# Lecture Notes: A Nanobody on the Helical Face of a Tick MADF Domain

The target is a MADF domain-containing protein from Ixodidae, the hard ticks. The binder is a nanobody, a single antibody domain, changed one round at a time. Every structure here is modelled, and every stated effect on binding comes from a computed interface score, not a laboratory measurement.

Target sequence: MEAFLETVRGYPCLYDKSNIDFKDKDLRAIRWHMIGQQFGMTGEQAAGKFKNFRDRWLKVALEKKKAYKSGAPGKEGKAKSEWTYYYILDSFLRKTPYYAEK

Starting binder sequence: QVQLQESGGGLVQPGGSLRLSCAASGSIISGKNVGWYRQAPGKQREPVAISLSDGYLWYAEPVKGRFTISRDNAQNKVYLQMNSLKPEDTAVYYCWLSDSALKIKSWGQGTQVTVSS

A model of the two together, with the target as the first chain:
């Protein structure tokens, strides 16, 4: 699963709204098809899988942001220890407009 | 300013072949996304064959095994070899180029392909 997320990281058109190709649905579908072939699934399955990871990352990132602002100890530690993929996703999704807008 | 000029369209019988050519000027095609789209009367434009900037080749399912996209980076041209043509392939075919780093998206004027007995 880490290899899948790192592969997606290499194609900003799949996750970065500021990328000019983000709005190009045909290019995005073709890249998802390519990634799906590499990981033994359809392009639609690959896109859906990543969406689930991104949505969970965003939920965790916002919970950590709220806990940090409130100064509540332990909440961030629990979320951090419970989800392996948070930091991989955070390494490239935090800089996107998704996080800044929320 | 990137300009794309298609050629090689025409009328052909079912089972026949055509080779489309696209000459690019104002930008090199090396390292860019290039490809072919088509639009049949009353339908939306759809991708047919795409060569991505990293060399990945993609074909729409109806044309797999019949169409082949290729590049000549030295001559700055893109080709589409179309074999075993069917009436359903009748459309205007557009050459297309995209580069996200240079924020370039460009289309040719189109070339008509008609497959009819």
């Amino acid at each position: 699963m880490e290899a899948f997320l790192e592969t997606v990281r290499g194609y900003p058109c799949l996750y970065d709204k500021s990328n000019i190709d983000f709005k190009d649905k045909d290019l995005r579908a073709i890249r998802w098809h390519m990634i799906g072939q590499q990981f033994g699934m359809t392009g639609e399955q690959a896109a859906g899988k990543f969406k689930n990871f991104r949505d969970r990352w965003l939920k965790v990132a916002l919970e950590k942001k709220k806990a940090y602002k409130s100064g509540a100890p332990g909440k961030e530690g629990k979320a951090k220890s419970e989800w392996t993929y948070y930091y991989i996703l955070d390494s490239f999704l935090r800089k996107t407009p998704y996080y800044a807008e929320k | 300013q990137v300009q794309l000029q298609e050629s090689g369209g025409g009328l052909v019988q079912p089972g026949g072949s055509l080779r489309l050519s696209c000459a690019a000027s104002g930008s090199i095609i090396s390292g860019k996304n290039v490809g072919w789209y088509r639009q049949a009367p009353g339908k939306q434009r759809e991708p047919v064959a795409i060569s991505l900037s990293d060399g990945y080749l993609w074909y729409a399912e109806p044309v797999k095994g019949r169409f082949t996209i290729s590049r000549d980076n030295a001559q700055n041209k893109v080709y589409l070899q179309m074999n075993s043509l069917k009436p359903e392939d009748t459309a205007v075919y557009y050459c297309w180029l995209s580069d996200s780093a240079l924020k370039i998206k460009s289309w040719g004027q189109g070339t008509q392909v008609t497959v009819s007995s």

Numbering runs sequentially along each chain as shown, not by an antibody scheme.

## The starting design and how it sits

The modelled footprint covers target helix residues from Asp26 to Gln37 and a neighbouring loop holding Ile20, Asp21, Lys23 and Asp24. The binder's second loop, CDR2, covers the helical side: Ile50, Leu52, Tyr56 and Trp58 all rest against target Ile30, while Asp54 forms a salt bridge with target Arg31. The third loop, CDR3, covers the acidic side: Trp96 lies on target Leu27, Ser98 hydrogen-bonds to Asp21, and Lys105 forms salt bridges with Asp21 and Asp24.

Each round starts from the best design so far. A variant that does better replaces it; otherwise its substitutions are dropped.

## CDR2 on the helix, CDR3 on the acidic loop

Round 1 tests Leu52Gly + Ser98Arg + Lys103Arg. The variant's predicted target affinity is far lower than that of the starting design, which stays in place. Leu52 covers target Ile30 and Arg31, Ser98 bonds to Asp21, and Lys103 lies on Ile20; none of the replacements has a reliable modelled placement. Glycine has no side chain to cover Ile30, which probably contributes, though the three changes cannot be separated.

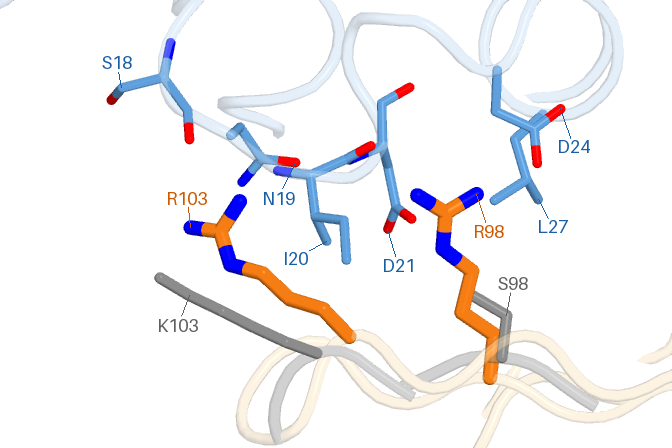
Close-up of Ser98Arg and Lys103Arg laid onto the earlier design's pose, with the old side chains gray, the new ones orange and target residues including Ile20, Asp21 and Asp24 blue. In every panel, a dashed line is a polar contact in that particular model; the text follows the consensus of the predictions, so the two can differ.

Round 2 tests Leu52Ile + Ser53Arg + Tyr56Trp. Once these are introduced, the predicted interaction between binder and target weakens greatly, and the starting design is kept. Tyr56 had rested on target Ile30 and Met34 and hydrogen-bonded to Gln37, while Ser53 only grazed Arg31. The new contacts are not modelled with confidence. Arg53 brings a positive charge towards target Arg31, so repulsion may be part of the cost.

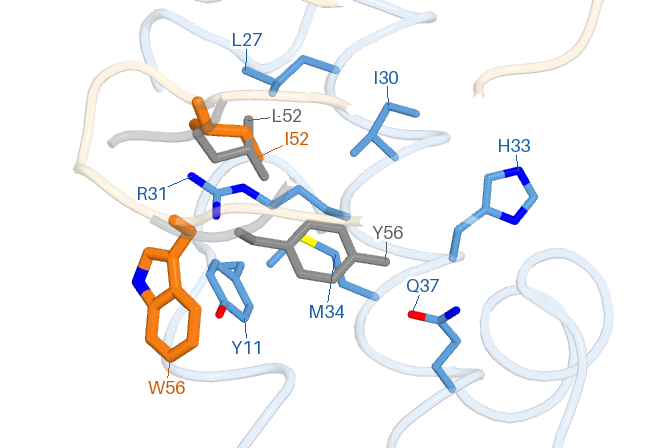
Close-up of Tyr56Trp and Leu52Ile, with target residues including Ile30, Arg31, Met34 and Gln37.

Round 3 tests Tyr56Asp alone. The variant's predicted affinity for the target decreases, and the starting design remains the best. Here the loss belongs to one position. Tyrosine gives an aromatic surface to target Ile30 and Met34 as well as a hydrogen bond to Gln37; aspartate's placement is uncertain. A likely reason is that a negative charge suits those two nonpolar neighbours poorly.

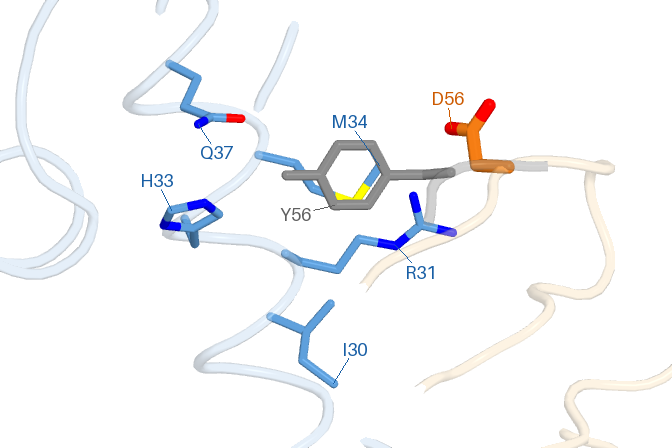
Close-up of Tyr56Asp, with target residues including Ile30, Met34 and Gln37.

Round 4 tests Asp54Trp + Lys103Leu. If this pair is introduced into the binder, binding to the target is predicted to weaken, so neither change is carried forward. Asp54 is the partner of target Arg31, and Lys103 lies along Ile20. Tryptophan has no negative charge with which to keep the salt bridge, a plausible source of the loss, although Lys103Leu may share in it. The model gives no dependable contacts for either new side chain.

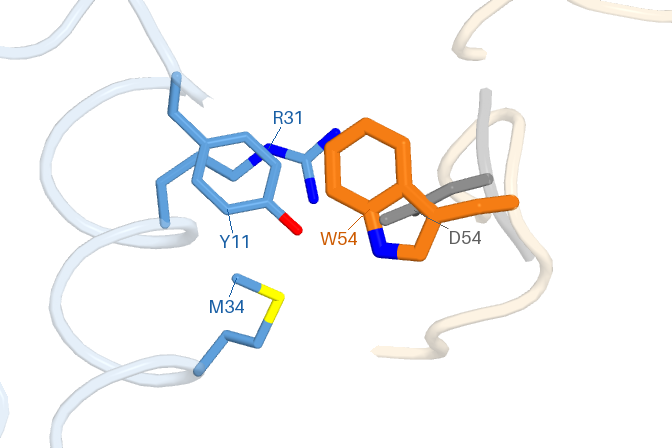
Close-up of Asp54Trp laid onto the earlier design's pose, with target residues Tyr11, Arg31 and Met34.

Round 5 tests Tyr56Ser + Trp58Ser + Ser98Tyr. With these three, the overall complex seems much more loosely bound in the prediction, and the starting design holds its place. Trp58 had covered target Ile30 and His33, next to the surface covered by Tyr56. Replacing Trp58 with a small serine removes a broad aromatic surface, which probably hurts. The round cannot say how much Tyr56Ser or Ser98Tyr adds, and the new contacts are unclear.

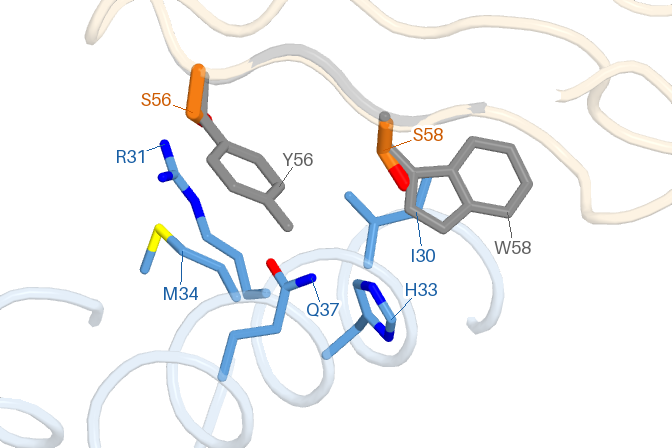
Close-up of Tyr56Ser and Trp58Ser laid onto the earlier design's pose, with target residues including Ile30, His33, Met34 and Gln37.

## The charged spots: Arg31 and the aspartate loop

Round 6 tests Asn33Ile + Asp54Glu + Lys103Asp. The variant's predicted target affinity is lower than that of the starting design, which is retained. Asn33, in CDR1, only brushes target Asp21 and Leu27. Glutamate keeps the negative charge at position 54, yet no trustworthy salt bridge to Arg31 appears in the model. Asp103 places a negative charge near a loop that already carries Asp21 and Asp24, so repulsion is one possible cause among the three changes.

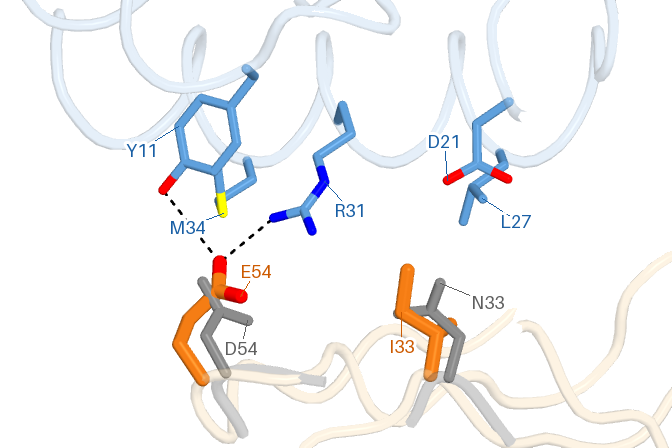
Close-up of Asp54Glu and Asn33Ile, with target residues including Asp21, Leu27 and Arg31.

Round 7 tests Leu52Asp + Tyr56Trp + Ser98Asp. Once these are introduced, the predicted interaction with the target weakens greatly, and all three are dropped. The old leucine offered a nonpolar side chain to target Ile30; aspartate offers a charged one, a likely mismatch. Ser98 also gives up its place beside Asp21, and Tyr56 its bond to Gln37. With no secure modelled contacts, the shares of the loss stay unknown.

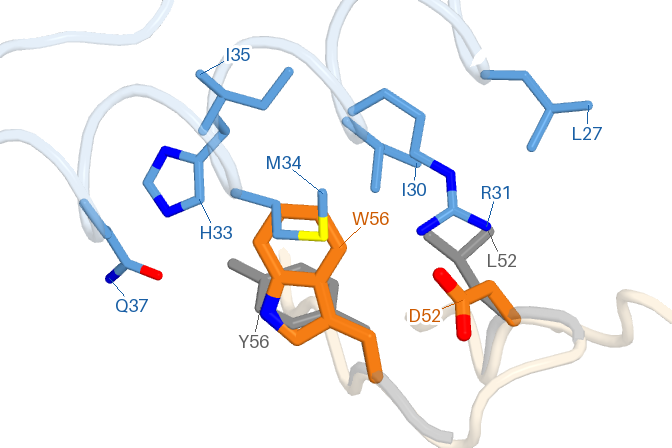
Close-up of Tyr56Trp and Leu52Asp laid onto the earlier design's pose, with target residues including Ile30, Arg31, Met34 and Gln37.

Round 8 tests Asn33Asp + Ser53Arg + Asp54Gln. The variant's predicted affinity for the target decreases by a large margin, leaving the starting design as the reference. Glutamine is close to glutamate in size and is polar, but it is uncharged, so it cannot replace Asp54's salt bridge with target Arg31. That loss probably matters, although the changes at 33 and 53 come with it and the variant's contacts are poorly defined.

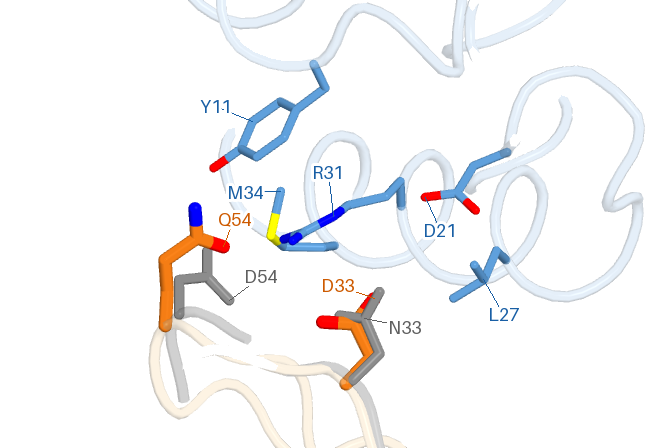
Close-up of Asp54Gln and Asn33Asp laid onto the earlier design's pose, with target residues including Asp21, Leu27 and Arg31.

Round 9 tests Ser53Arg + Ser98Phe. If both are introduced, binding to the target is predicted to weaken, and the starting design goes forward unchanged. Ser98 hydrogen-bonds to target Asp21. Phenylalanine's side chain has no polar group to do the same, a reasonable explanation for part of the loss. Arg53, near target Arg31, may contribute too, and neither side chain is confidently placed.

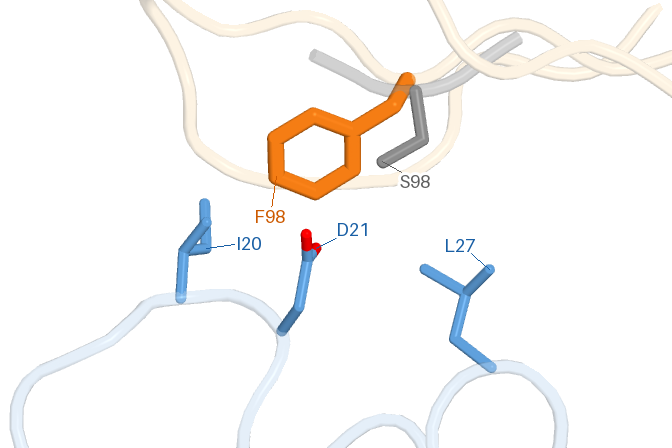
Close-up of Ser98Phe laid onto the earlier design's pose, with target residues Ile20, Asp21 and Leu27.

Round 10 tests Asp54Leu + Ser100Val. With this pair, the overall complex seems much more loosely bound in the prediction, so both are left behind. Leucine cannot pair with the charge on target Arg31, which likely accounts for some of the drop. Ser100 merely skims Asn19, Ile20 and Asp21, and what valine does there is not resolved.

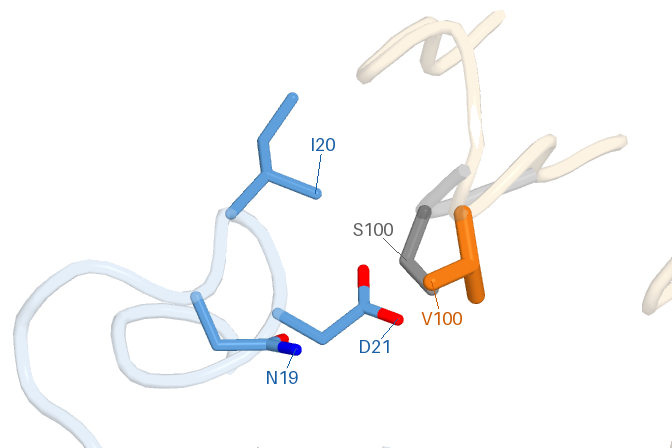
Close-up of Ser100Val laid onto the earlier design's pose, with target residues Asn19, Ile20 and Asp21.

## The helix surface around Ile30, Met34 and Gln37

Round 11 tests Tyr56Ser + Lys105His. The variant's predicted target affinity is higher than that of the starting design, and both substitutions are carried forward. The modelled pose shifts. Ser56 keeps contact with target Met34 but loses Ile30 and the bond to Gln37; His105 hydrogen-bonds to Asp24 in place of lysine's salt bridges. Leu52 now reaches Leu27 and Met34. Smaller Ser56 may let the binder settle differently, but the contact changes alone do not explain the gain, nor do they divide it between the two positions.

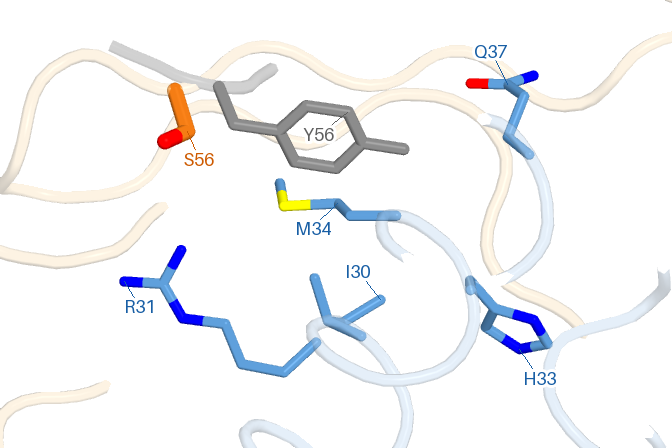
Close-up of Tyr56Ser, with target residues including Ile30, Arg31, Met34 and Gln37.

Round 12 tests Trp58Tyr alone. Once it is introduced, the predicted interaction between binder and target strengthens, and Tyr58 joins the best design so far. In the shifted pose, Trp58 had covered target His33 and Met34 and hydrogen-bonded to Gln37. Tyr58 covers all three, without that hydrogen bond, while Trp96 gains contact with Ile30 and Pro47 loses it. The smaller aromatic side chain perhaps fits this surface better.

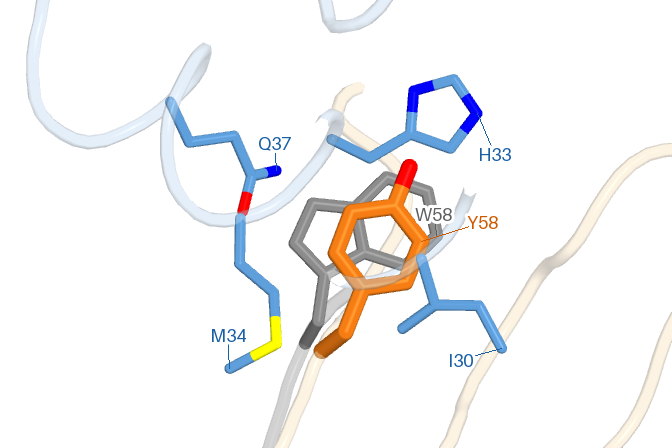
Close-up of Trp58Tyr, with target residues Ile30, His33, Met34 and Gln37.

## CDR3 over Ile20, and back to the helix

Round 13 tests Val34Ile + Ser100Met + Ala101Arg. The variant's predicted affinity for the target increases, and all three are carried forward. Ser100 had touched Ile20 and Asp21, with a hydrogen bond to the latter; Met100 instead lies against Ile20 and Asp24. Its larger nonpolar side chain plausibly suits Ile20. Residue 34 has no steady target contact before or after, and residue 101 only grazes Ile20, so their shares are unclear. Elsewhere, Tyr37, Pro47 and Tyr58 gain contact with Ile30, while Leu52 loses Leu27 and Arg31.

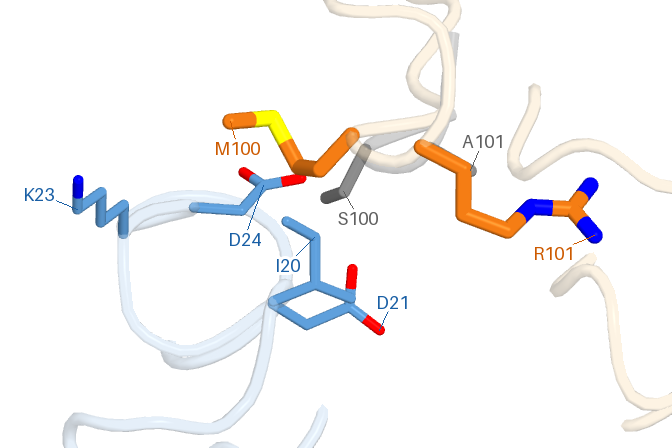
Close-up of Ser100Met and Ala101Arg, with target residues Ile20, Asp21, Lys23 and Asp24.

Round 14 tests Tyr58Trp + Met100Glu + His105Arg. If these are introduced, binding to the target is predicted to weaken greatly, and the round 13 design stays. Tyr58 had covered Ile30, His33, Met34 and Gln37, and His105 had hydrogen-bonded to Asp24 and Asp26. Glu100 would put a negative charge near target Asp24, a likely source of repulsion. The modelled contacts are too uncertain to apportion the loss.

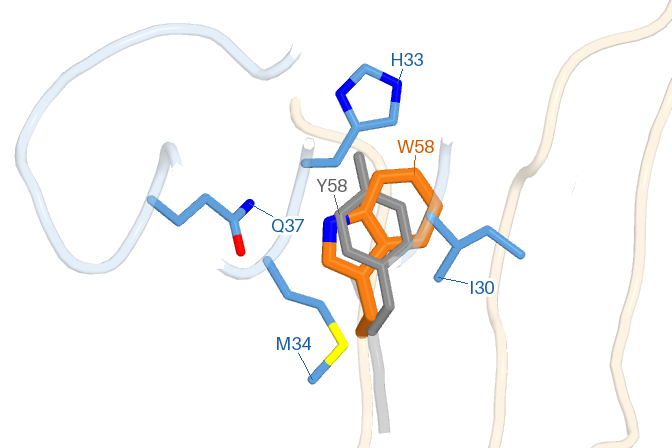
Close-up of Tyr58Trp, with target residues Ile30, His33, Met34 and Gln37.

Round 15 tests Asp54Ser alone. With it, the overall complex seems much more loosely bound in the prediction, and Asp54 is kept. Serine is small and polar but uncharged, so the salt bridge to target Arg31 cannot form. As nothing else changes, the large loss belongs to this position.

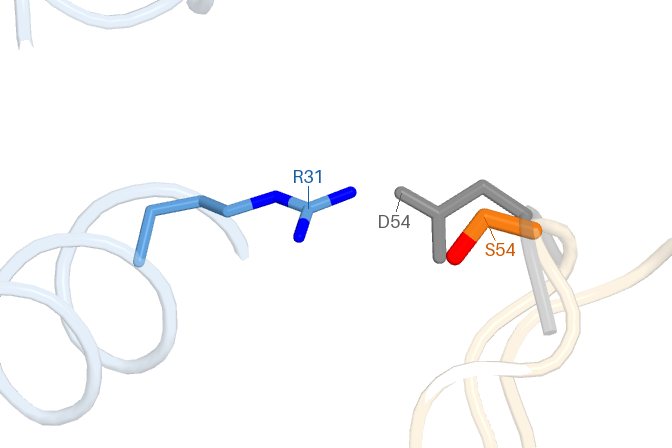
Close-up of Asp54Ser laid onto the earlier design's pose, with target residue Arg31.

Round 16 tests Tyr59Ala alone. The variant's predicted target affinity is similar to that of the best design so far, so the substitution is not adopted. Residue 59 hydrogen-bonds to target Gln37 through its backbone, and alanine keeps that bond. The tyrosine side chain therefore seems to add little here.

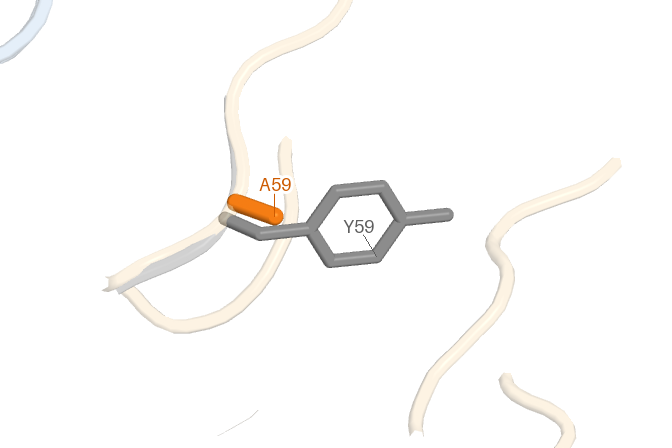
Close-up of Tyr59Ala, with no target residue near enough to be drawn.

## What this target wants from a binder

The best design overall is the one from round 13, carrying Val34Ile, Tyr56Ser, Trp58Tyr, Ser100Met, Ala101Arg and Lys105His. Its predicted improvement over the start is large, though its modelled interface is only moderately confident.

Final binder sequence: QVQLQESGGGLVQPGGSLRLSCAASGSIISGKNIGWYRQAPGKQREPVAISLSDGSLYYAEPVKGRFTISRDNAQNKVYLQMNSLKPEDTAVYYCWLSDMRLKIHSWGQGTQVTVSS

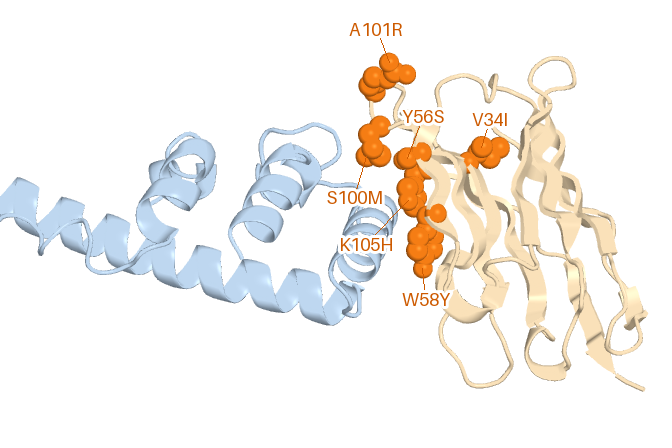
The whole final complex, with the target pale blue, the binder pale orange and the side chains that differ from the start shown as orange spheres.

The predictions favor a nonpolar and aromatic surface over target Ile30 and Met34, supplied by Ile50, Leu52, Tyr58 and Trp96. Tyrosine beats tryptophan at 58 when tested alone. Glycine, isoleucine and aspartate at 52 all appear in losing combinations, so leucine is the cautious choice. Ile50 and Trp96 are never varied, so their importance is inferred from contacts only.

The clearest lesson is the negative charge at 54, opposite target Arg31. Serine alone costs a great deal, and every other replacement, even glutamate, loses in company. Arginine at 53 is best avoided, since each combination containing it does worse.

Towards Asp24 and Asp26, the predictions favor Ser98 and His105 as hydrogen-bonding partners, with nonpolar Met100 over Ile20. Added negative charge near this acidic loop looks risky, though it is never tested alone. At 56, serine works alongside His105, while aspartate alone hurts the starting design.